# A Minibinder Against a Desulfovibrio Phosphoribosyltransferase Domain Protein

The starting design was a 69-residue minibinder set against a phosphoribosyltransferase domain-containing protein from an uncultured Desulfovibrio species.

Target sequence: MEKLVQTYAAGRLELEIARADLPAEALFDFAERQNPRRVFLFVSKVLGRHIPVTPSVMRDVQQRLADSITLPPDMQTLFVGMAETAVGLGAGVFRRCRETCPDSCYLASTRHTFAAPRLAEFDEAHSHAMRHILYRPRGVTLGEKPLHLVAVDDEMTTGDTFLHLCEALHGAGLPLRRVTRVVIVDWSPAAAKAALPWPGEVISLLQGTWHWTPTPGYPPTPFPARVEQGAGGEPVSRRQDWGRFGMLEPDLQPWPEVREQPGRRVLVLGTGEFVWPPFLLAERLEREGADVRFGATTRSPIKPGLAIRHRLEHGDNYGFGISNYLYNVDPEAYDSIYLCCETGAEALDRELLRHLHKAVVLEYDHA

Starting binder sequence: MKKIYILYVKSGDKYRPYIFDDKDKLKEKIENAKKSGDSISLSEFELKDGYSLELQKFKEGNVVLRFKN

Computed backbone of the complex, before any changes:
């Protein structure tokens, strides 16, 4: 059993690692939230959101998780990726499983509102729930066979989000028979895992527990100005969507005209929930010989320090009127930068564009 | 298929993008930037039918790639 200790001004975090397929330091690093519910934060080194990551590392994680999943051939399998952090991870797990699971589809959860039929809605937590919307997938009929749910998130602590998802799908009338919970890191107690009333597996690359000891008398971290962030904003153009209305064919060739010389240092950035088509570009450029990193903008406010060496605050590009952030990006470290958006380029914030002054903006789905 | 070049020229703290479809004009711009001591970054694109590159519509002078199918 490996033991790790991280000291914060606000307290002391102790980790006990029961099982790890990869070293903990390859999977995550430590940061500090501005949200007072939990001071400490694990920042992934394999998701490409807060720390830019090579596409190869991201793909290896997707394949390792996918290869551990039992896929009964007599069931229809629904893969669900949890917004914001795991919609790309979920698509990657689906891509690998799709090779041997033809009766399957992927569905990205979202916080965005569309004029489209909804399948289900659910919340992450009791107190200030982050709402998830699942839209009905196009081109597939759900419910004619027993359903295997493969739910993908970046980590599990209490398991409540997975339970709420399962309850929502069951309440929508889907014949849920098996539930596989897929995370990079599992911090959940055994009792919490056993409480889910559907049979299935929990898949992870690392399993452990954490213990937090607060520093006596330390003042609380101030709340961000915008703490209520539900579904909303202006609808995105909807001729096509990458995963919110279902995905059957995970491989695309977005922006096929984009080329890079071998050995060039390239940054590819997604925005918010829009990460899968940008990741596919990043993956192709790396395969063609470029030295590629993938990252994304996010709504998560994290204090500078520890794993966060740089923070750019900017306005979001979805019309929510909230702050977004870009972490750990030095534009001068790259020869080329591609900033990918599913909104029109005019929705991108001036501060983001000013800092990424040599970025080429790639708009998706302008057919 | 049309080959397009995007050249970024950094003078001081400011990058300016230039779009070329002519290698001779590109080479001339690169030579002038180097004579001035400016840093450069060059990207090449193979622009398929149904796509366009636009410069002048951007808040900070960024280049946008749009599909016009």
């Amino acid at each position: 059993m490996e033991k790790l200790v991280q000291t914060y001004a606000a307290g002391r975090l102790e980790l006990e690692i029961a099982r790890a397929d990869l070293p903990a330091e390859a999977l995550f690093d430590f940061a500090e939230r501005q949200n007072p519910r939990r001071v400490f934060l694990f920042v992934s080194k394999v998701l490409g959101r807060h720390i830019p990551v090579t596409p190869s590392v991201m793909r290896d994680v997707q394949q390792r998780l996918a290869d551990s999943i039992t896929l009964p051939p007599d069931m229809q399998t629904l893969f669900v990726g949890m917004a914001e952090t795991a919609v790309g991870l979920g698509a990657g797990v689906f891509r690998r499983c799709r090779e041997t699971c033809p009766d399957s589809c992927y569905l990205a959860s979202t916080r965005h509102t569309f004029a489209a039929p909804r399948l289900a809605e659910f919340d992450e937590a009791h107190s200030h729930a982050m709402r998830h919307i699942l839209y009905r997938p196009r081109g597939v009929t759900l419910g004619e066979k027993p359903l295997h749910l493969v739910a993908v998130d970046d980590e599990m602590t209490t398991g409540d989000t997975f339970l709420h998802l399962c309850e929502a799908l069951h309440g929508a009338g889907l014949p849920l028979r098996r539930v596989t919970r897929v995370v990079i890191v599992d911090w959940s107690p055994a009792a919490a895992k056993a409480a889910l009333p559907w049979p299935g597996e929990v898949i992870s690359l690392l399993q452990g527990t954490w213990h937090w000891t607060p520093t006596p008398g330390y003042p609380p971290t101030p709340f961000p100005a915008r703490v209520e962030q539900g579904a909303g904003g202006e609808p995105v153009s909807r001729r096509q969507d990458w995963g919110r209305f279902g995905m059957l064919e995970p491989d695309l060739q977005p922006w096929p005209e984009v080329r890079e010389q071998p050995g060039r240092r390239v940054l590819v950035l997604g925005t918010g929930e829009f990460v899968w088509p940008p990741f596919l570009l990043a993956e192709r450029l790396e395969r063609e010989g470029a030295d590629v990193r993938f990252g994304a903008t996010t709504r998560s406010p994290i204090k500078p320090g520890l794993a966060i060496r740089h923070r750019l605050e900017h306005g979001d590009n979805y019309g929510f009127g909230i702050s977004n952030y870009l972490y750990n990006v030095d534009p001068e470290a790259y020869d080329s930068i591609y900033l990918c958006c599913e909104t029109g380029a005019e929705a991108l914030d001036r501060e983001l564009l000013r800092h990424l002054h040599k970025a080429v903006v790639l708009e998706y789905d302008h057919a | 298929m049309k080959k397009i070049y995007i050249l970024y020229v950094k003078s001081g703290d400011k990058y300016r993008p230039y779009i070329f479809d002519d290698k001779d004009k590109l080479k001339e711009k690169i030579e002038n930037a180097k004579k001035s001591g400016d840093s450069i970054s060059l990207s090449e694109f193979e622009l398929k039918d149904g796509y366009s590159l636009e410069l002048q519509k951007f808040k900070e002078g960024n280049v946008v790639l749009r599909f016009k199918n």

All structures and binding outcomes described here were predicted by a model, and none was measured. Binder residues are numbered 1 to 69, while every target residue mentioned has a number above 250.

The binder's fifth strand paired with a target strand, with Val63 and Leu65 making backbone hydrogen bonds to target Val361 and Glu363. Its third strand lay along target Glu257, Val258, Ser336 and Tyr338. Binder Tyr8 and Tyr15 rested on target Lys358, and salt bridges joined binder Lys10 to Glu332, Glu60 to Arg350 and Arg354, and Arg66 to Glu363. Each mutant was made from the current lead and judged against it, beginning with this design.

## Glu46Asp

Binder Glu46, in the third strand, shared a backbone hydrogen bond with target Glu257. Per the model, shortening it to aspartate probably did little to alter affinity. Asp46 kept that bond and formed a salt bridge with target Arg259. Exposed ion pairs often barely repay the cost of displacing water, which may explain why the added contact brought no advantage. Glu46 was retained.

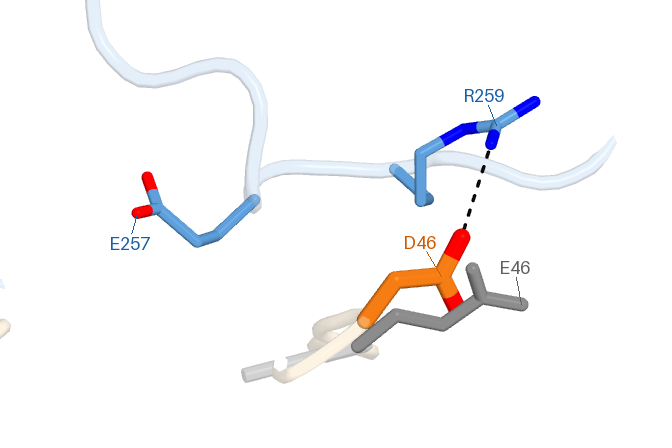
Glu46Asp beside target Glu257 and Arg259, with the old side chain in gray, the new one in orange and target residues in blue. Only one of the repeated predictions is pictured each time, with dashes for its possible hydrogen bonds; the discussion ignores those that don't recur across predictions.

## Asn62Glu

Asn62, in the fifth strand, lay against target Leu353 and hydrogen-bonded to the backbone of Leu356 and Ala359. For Asn62Glu, the predicted binding verdict was unfavorable, and the substitution was dropped. The model could not place the mutant reliably. One plausible cause is that glutamate, unlike asparagine, cannot donate a hydrogen bond and would bring negative charge toward backbone carbonyls.

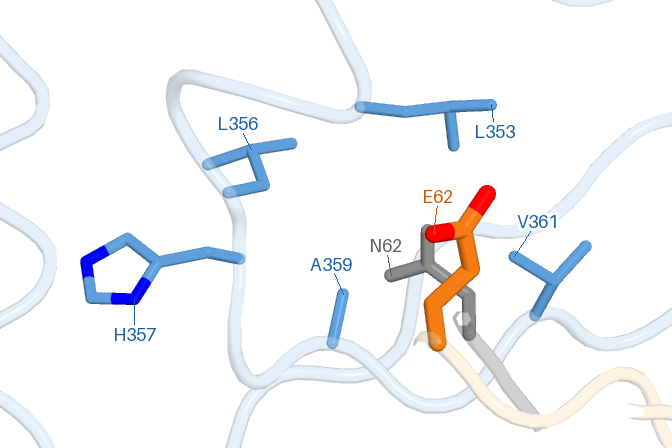
Asn62Glu with target Leu353, Leu356, His357, Ala359 and Val361.

## Ser43Ile

Ser43, in the third strand, made a hydrogen bond to target Ser336. Compared with the current lead, Ser43Ile was predicted to enhance affinity, and it was carried forward. Ile43 only grazed target Glu260, Arg264, Ser336, Tyr338 and Val360. Elsewhere, binder Gln56 gained a hydrogen bond to Glu346, while Leu42, Phe45 and Asn62 each lost a contact. The larger nonpolar side chain may have filled space that serine left open, although such light contacts offered only a partial explanation.

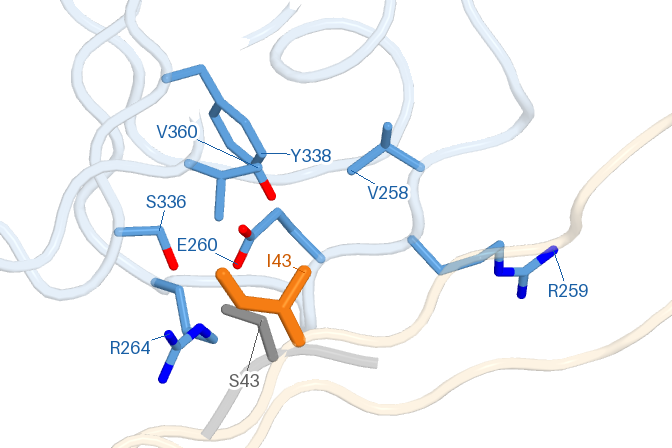
Ser43Ile among target Glu260, Arg264, Ser336, Tyr338 and Val360.

## Arg66Thr

Arg66, in the fifth strand, lay along target Glu363 and formed salt bridges with both it and Glu346. The model suggested that Arg66Thr hindered recognition of the target. Thr66 hydrogen-bonded to Glu363, but both salt bridges disappeared, and contacts elsewhere were reshuffled. A short, neutral side chain probably suited this acidic patch less well, and arginine stayed.

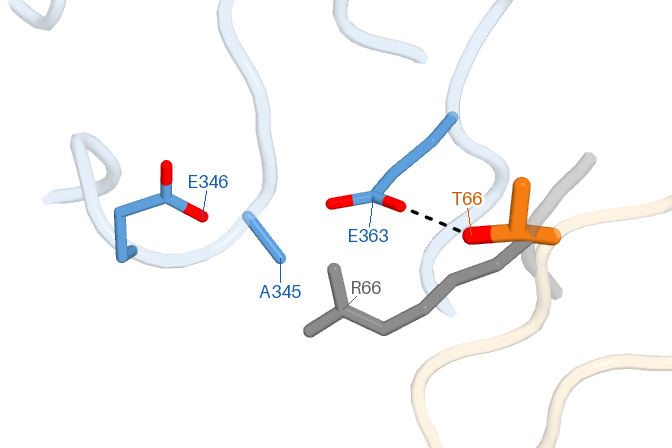
Arg66Thr with target Ala345, Glu346 and Glu363.

## Asp13Phe, Glu60Leu and Leu65Ile

This mutant changed two loop residues and one in the fifth strand. Asp13 had brushed target His357, Glu60 had contacted Leu353 and paired with Arg354, and Leu65 had rested on Leu362 within the strand pairing. Per the model, the combination probably lowered affinity, and it was discarded. No dependable pose emerged. Loss of the salt bridge or added branching at position 65 could have contributed, but the substitutions could not be judged separately.

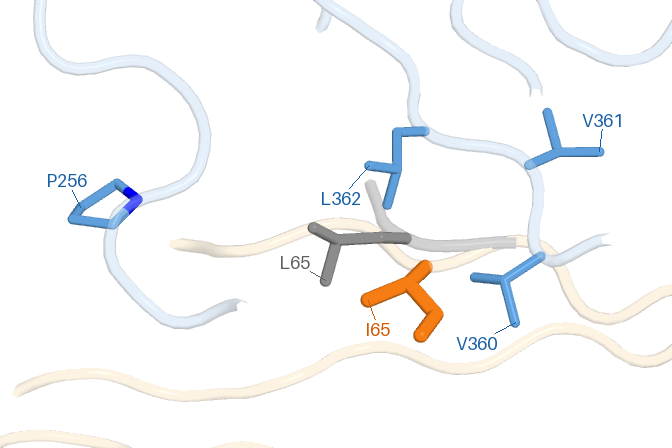
Leu65Ile with target Pro256, Val360, Val361 and Leu362.

## Lys59Gln, Glu60Trp and Asn62Tyr

Lys59, Glu60 and Asn62, around the turn between the fourth and fifth strands, all touched target Leu353. Lys59 also bonded to the backbone of Leu348, and Glu60 paired with Arg354. The computed binding verdict on replacing all three was neutral, so the current lead stood.

Gln59 and Trp60 found no lasting contacts, whereas Tyr62 settled against target Leu353 and Val361, and binder Phe58 reached Arg350. The new packing may have offset the lost polar interactions.

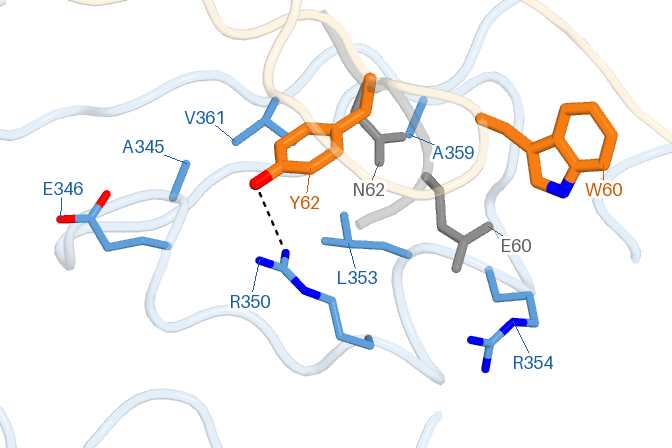
Asn62Tyr and Glu60Trp with target Arg350, Leu353, Arg354, Ala359 and Val361.

## Glu46His, Lys48Leu and Arg66Lys

Glu46 held target Glu257 through the backbone, loop residue Lys48 lightly touched the same glutamate, and Arg66 bridged Glu346 and Glu363. Relative to the current lead, the three substitutions were predicted to reduce affinity sharply, and none was kept. The complex was too uncertain for contacts to be read. Conserving the positive charge at position 66 did not protect this mutant, though the damage could have come from any of the sites.

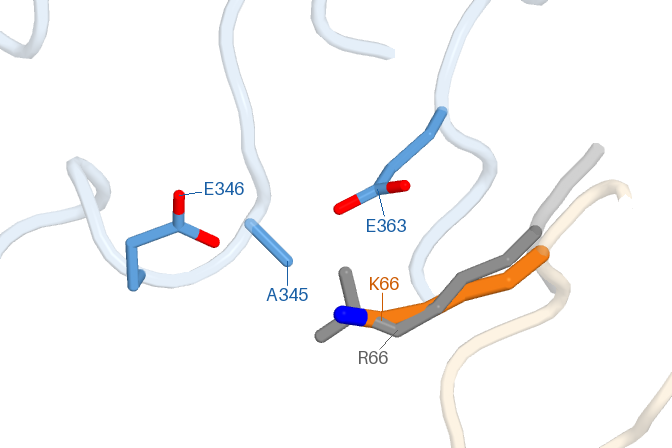
Arg66Lys with target Ala345, Glu346 and Glu363.

## Tyr8Phe, Asn62Ser and Lys68Arg

Tyr8, in the first strand, lay on target Lys358 and Val360 and hydrogen-bonded to the backbone of Lys358 and Ala359. In the fifth strand, Asn62 touched Leu353, and Lys68 had no regular partner. The model suggested that this mutant enhanced recognition, and it became the current lead.

Phe8 preserved the ring packing without the hydrogen bonds, implying that the hydroxyl was dispensable here. Ser62 sat against target Ala359, and Arg68 just reached Asp365. Binder Leu42 also recovered a backbone hydrogen bond to Arg264, and Phe58 met Ala345. No single substitution could be credited.

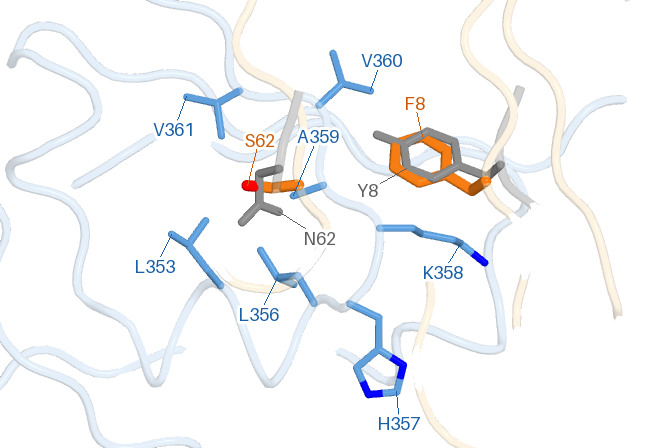
Tyr8Phe and Asn62Ser with target Leu353, Lys358, Ala359 and Val360.

## Val63Tyr

Val63, in the fifth strand, made backbone hydrogen bonds with target Ala359 and Val361. Per the model, Val63Tyr probably lowered affinity by a wide margin, and valine was retained. The mutant had no trustworthy placement. Tyrosine can make the same backbone bonds, so its much larger ring may have prevented the strands from settling together.

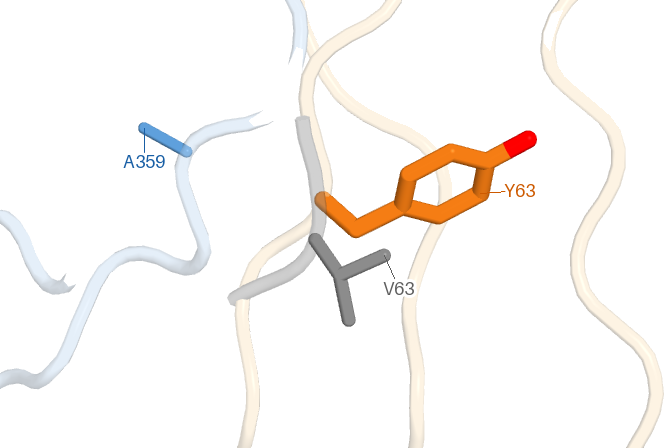
Val63Tyr beside target Ala359.

## Phe58Tyr

Phe58, in the fourth strand, rested against target Ala345, Glu346 and Leu353. For Phe58Tyr, the modelled binding verdict was neutral, and phenylalanine stayed. Tyr58 still contacted Ala345 and Leu353 and added hydrogen bonds to the backbone of Ala345 and Glu346. These perhaps only replaced bonds that the same groups would otherwise have made with water.

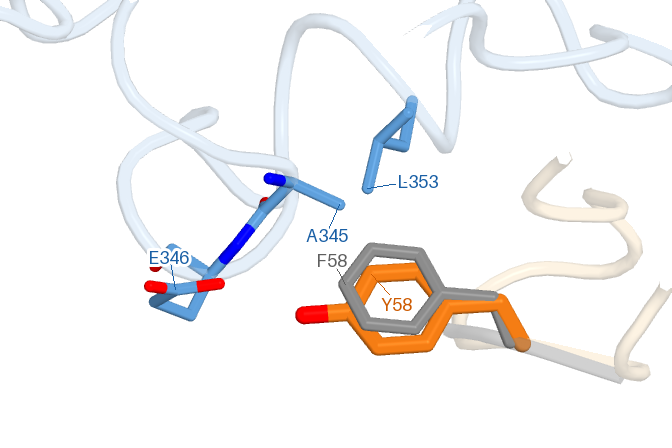
Phe58Tyr with target Ala345, Glu346 and Leu353.

## Asp13Ala, Gly61Gln and Leu65Arg

Loop residues Asp13 and Gly61 both skimmed target His357, with Gly61 also near Lys358. Leu65 lay on Val360 and Leu362 and bonded to the backbone of Val361. Compared with the current lead, the triple mutant was predicted to reduce affinity greatly, and it was set aside.

The binder shifted on the target. Ala13 remained marginal, Gln61 met Arg354 and His357, and Arg65 formed salt bridges with Glu346 and Glu363. Binder Val64 now made the backbone bond to Val361, suggesting that the strand had slipped in register. A charge at a nonpolar site or the loss of a flexible turn glycine might have driven the move.

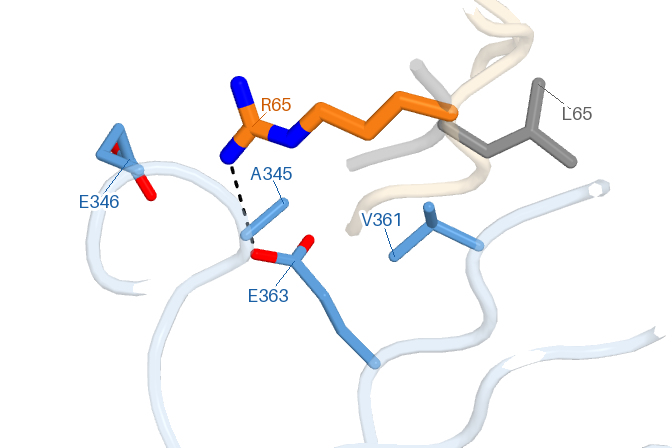
Leu65Arg with target Ala345, Glu346, Val361 and Glu363, the previous binder overlaid on the mutant's pose.

## Glu46Asn

In the current lead, Glu46 made only glancing contact with target Glu257. The model suggested that Glu46Asn enhanced recognition, and the substitution was adopted. Asn46 lightly touched Glu257 and Arg259, binder Phe67 exchanged Trp255 for Asp365, and Val64 left Ala345. These contacts did not account for the gain. Removing a negative charge beside Glu257 may have helped, which would fit the neutral result for the still acidic aspartate.

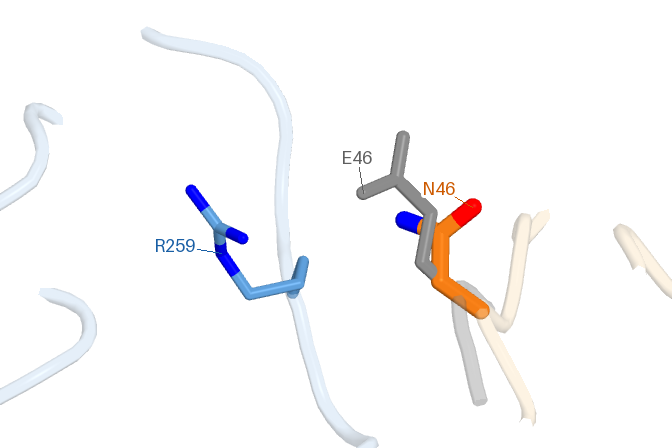
Glu46Asn beside target Arg259.

## Arg66Thr in the Asn46 Background

Arg66 now formed a salt bridge with target Glu363 alone. Per the model, Arg66Thr probably lowered affinity in this setting too, and arginine was kept. Thr66 again hydrogen-bonded to Glu363, while binder Val64 regained Ala345 and Leu47 lost Glu257. The repeated result supported the inference that a short hydroxyl side chain could not replace arginine's reach and ion pairing.

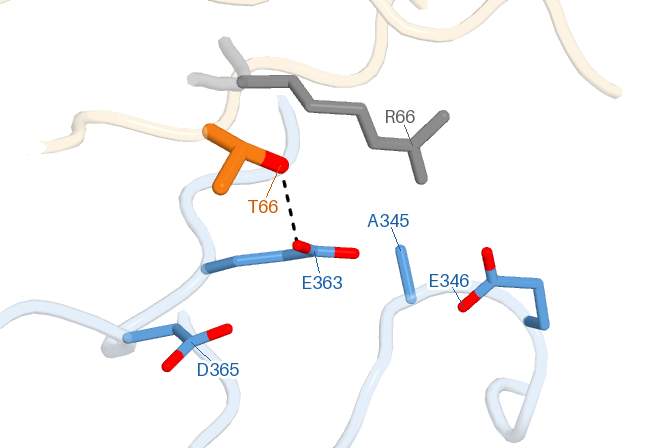
Arg66Thr with target Ala345, Glu346, Glu363 and Asp365.

## Tyr51Trp, Val64Ile and Leu65Met

Loop residue Tyr51 scarcely reached target Glu257. In the fifth strand, Val64 lay against Val361 and Glu363, while Leu65 touched Leu362 and bonded to the backbone of Val361. The predicted binding verdict on the three substitutions was favorable, and all were carried forward.

Trp51 spread across target Pro254, Trp255 and Pro256. Ile64 added contact with Ala345, and Met65 gave up Leu362 but made backbone bonds with both Val361 and Glu363. In the third strand, Ile43 met target Tyr338 and Glu44 gained a backbone bond with Arg259, though Leu42 lost its bond to Arg264. Indole rings stack well on proline, so broader nonpolar contact and fuller strand pairing were plausible causes, with each substitution's share unresolved.

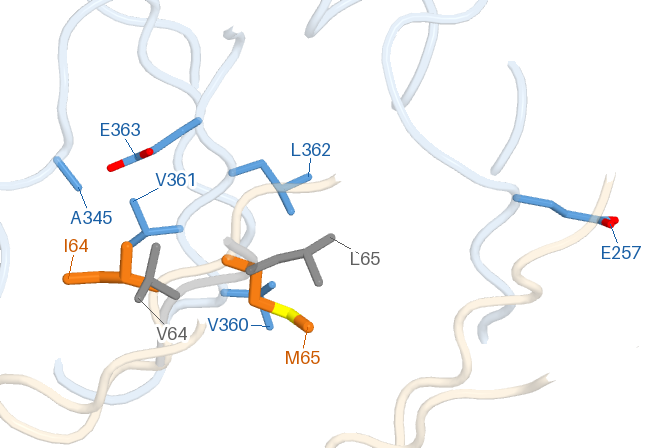
Leu65Met and Val64Ile with target Ala345, Val360, Val361, Leu362 and Glu363.

## Asp13Glu

Asp13 sat in a loop at the fringe of target His357. Against the current lead, Asp13Glu was predicted to leave affinity about the same, and it was not adopted. Glu13 made no persistent contact, and binder Tyr15 lost its hydrogen bond to target Glu332. The position was probably too peripheral for so conservative a change to matter.

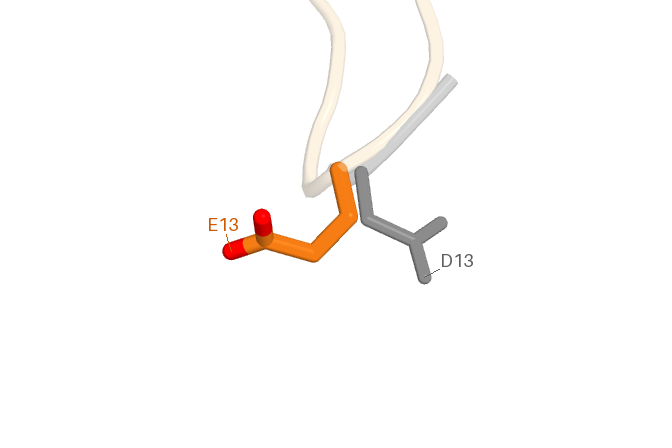
Asp13Glu, with no target residue near enough to be drawn.

## The Final Design and the Target's Preferences

The best design combined Tyr8Phe, Ser43Ile, Glu46Asn, Tyr51Trp, Asn62Ser, Val64Ile, Leu65Met and Lys68Arg. It was predicted to bind far better than the starting design, and its interface was modelled with confidence.

Final binder sequence: MKKIYILFVKSGDKYRPYIFDDKDKLKEKIENAKKSGDSISLIEFNLKDGWSLELQKFKEGSVIMRFRN

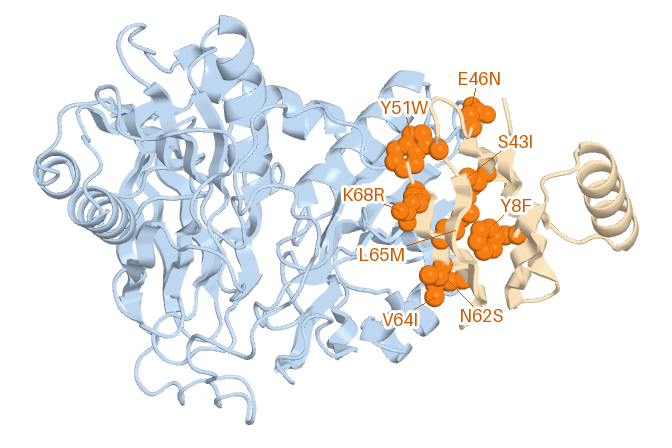
The whole final complex, with the target in pale blue, the binder in pale orange and side chains that differ from the start as orange spheres.

The predictions favored a binder whose positions 63 to 65 paired with the target backbone from Ala359 to Glu363. The preferred side chains were nonpolar and moderate in size: valine at 63, isoleucine at 64 and methionine at 65. Arginine at 66 complemented target Glu363. Lys10 and Glu60 supplied further salt bridges, although Glu60 was replaced in one combination without net predicted cost.

Around this strand, the model favored isoleucine at 43 against target Tyr338 and neutral asparagine at 46 beside Glu257, each supported by a single substitution. Aromatic rings at 8, 15 and 45 covered target His357, Lys358, Val360 and Leu362. Tryptophan at 51 on the Pro254 to Pro256 loop and serine at 62 were supported only in combinations, as were the changes at 8, 64 and 65.

The predictions argued against glutamate at 62, a bulky ring at 63, threonine at 66 and, less certainly, arginine at 65. Extra hydrogen bonds or salt bridges did not reliably improve computed binding. The favored designs kept the strands in register and extended the nonpolar packing around them.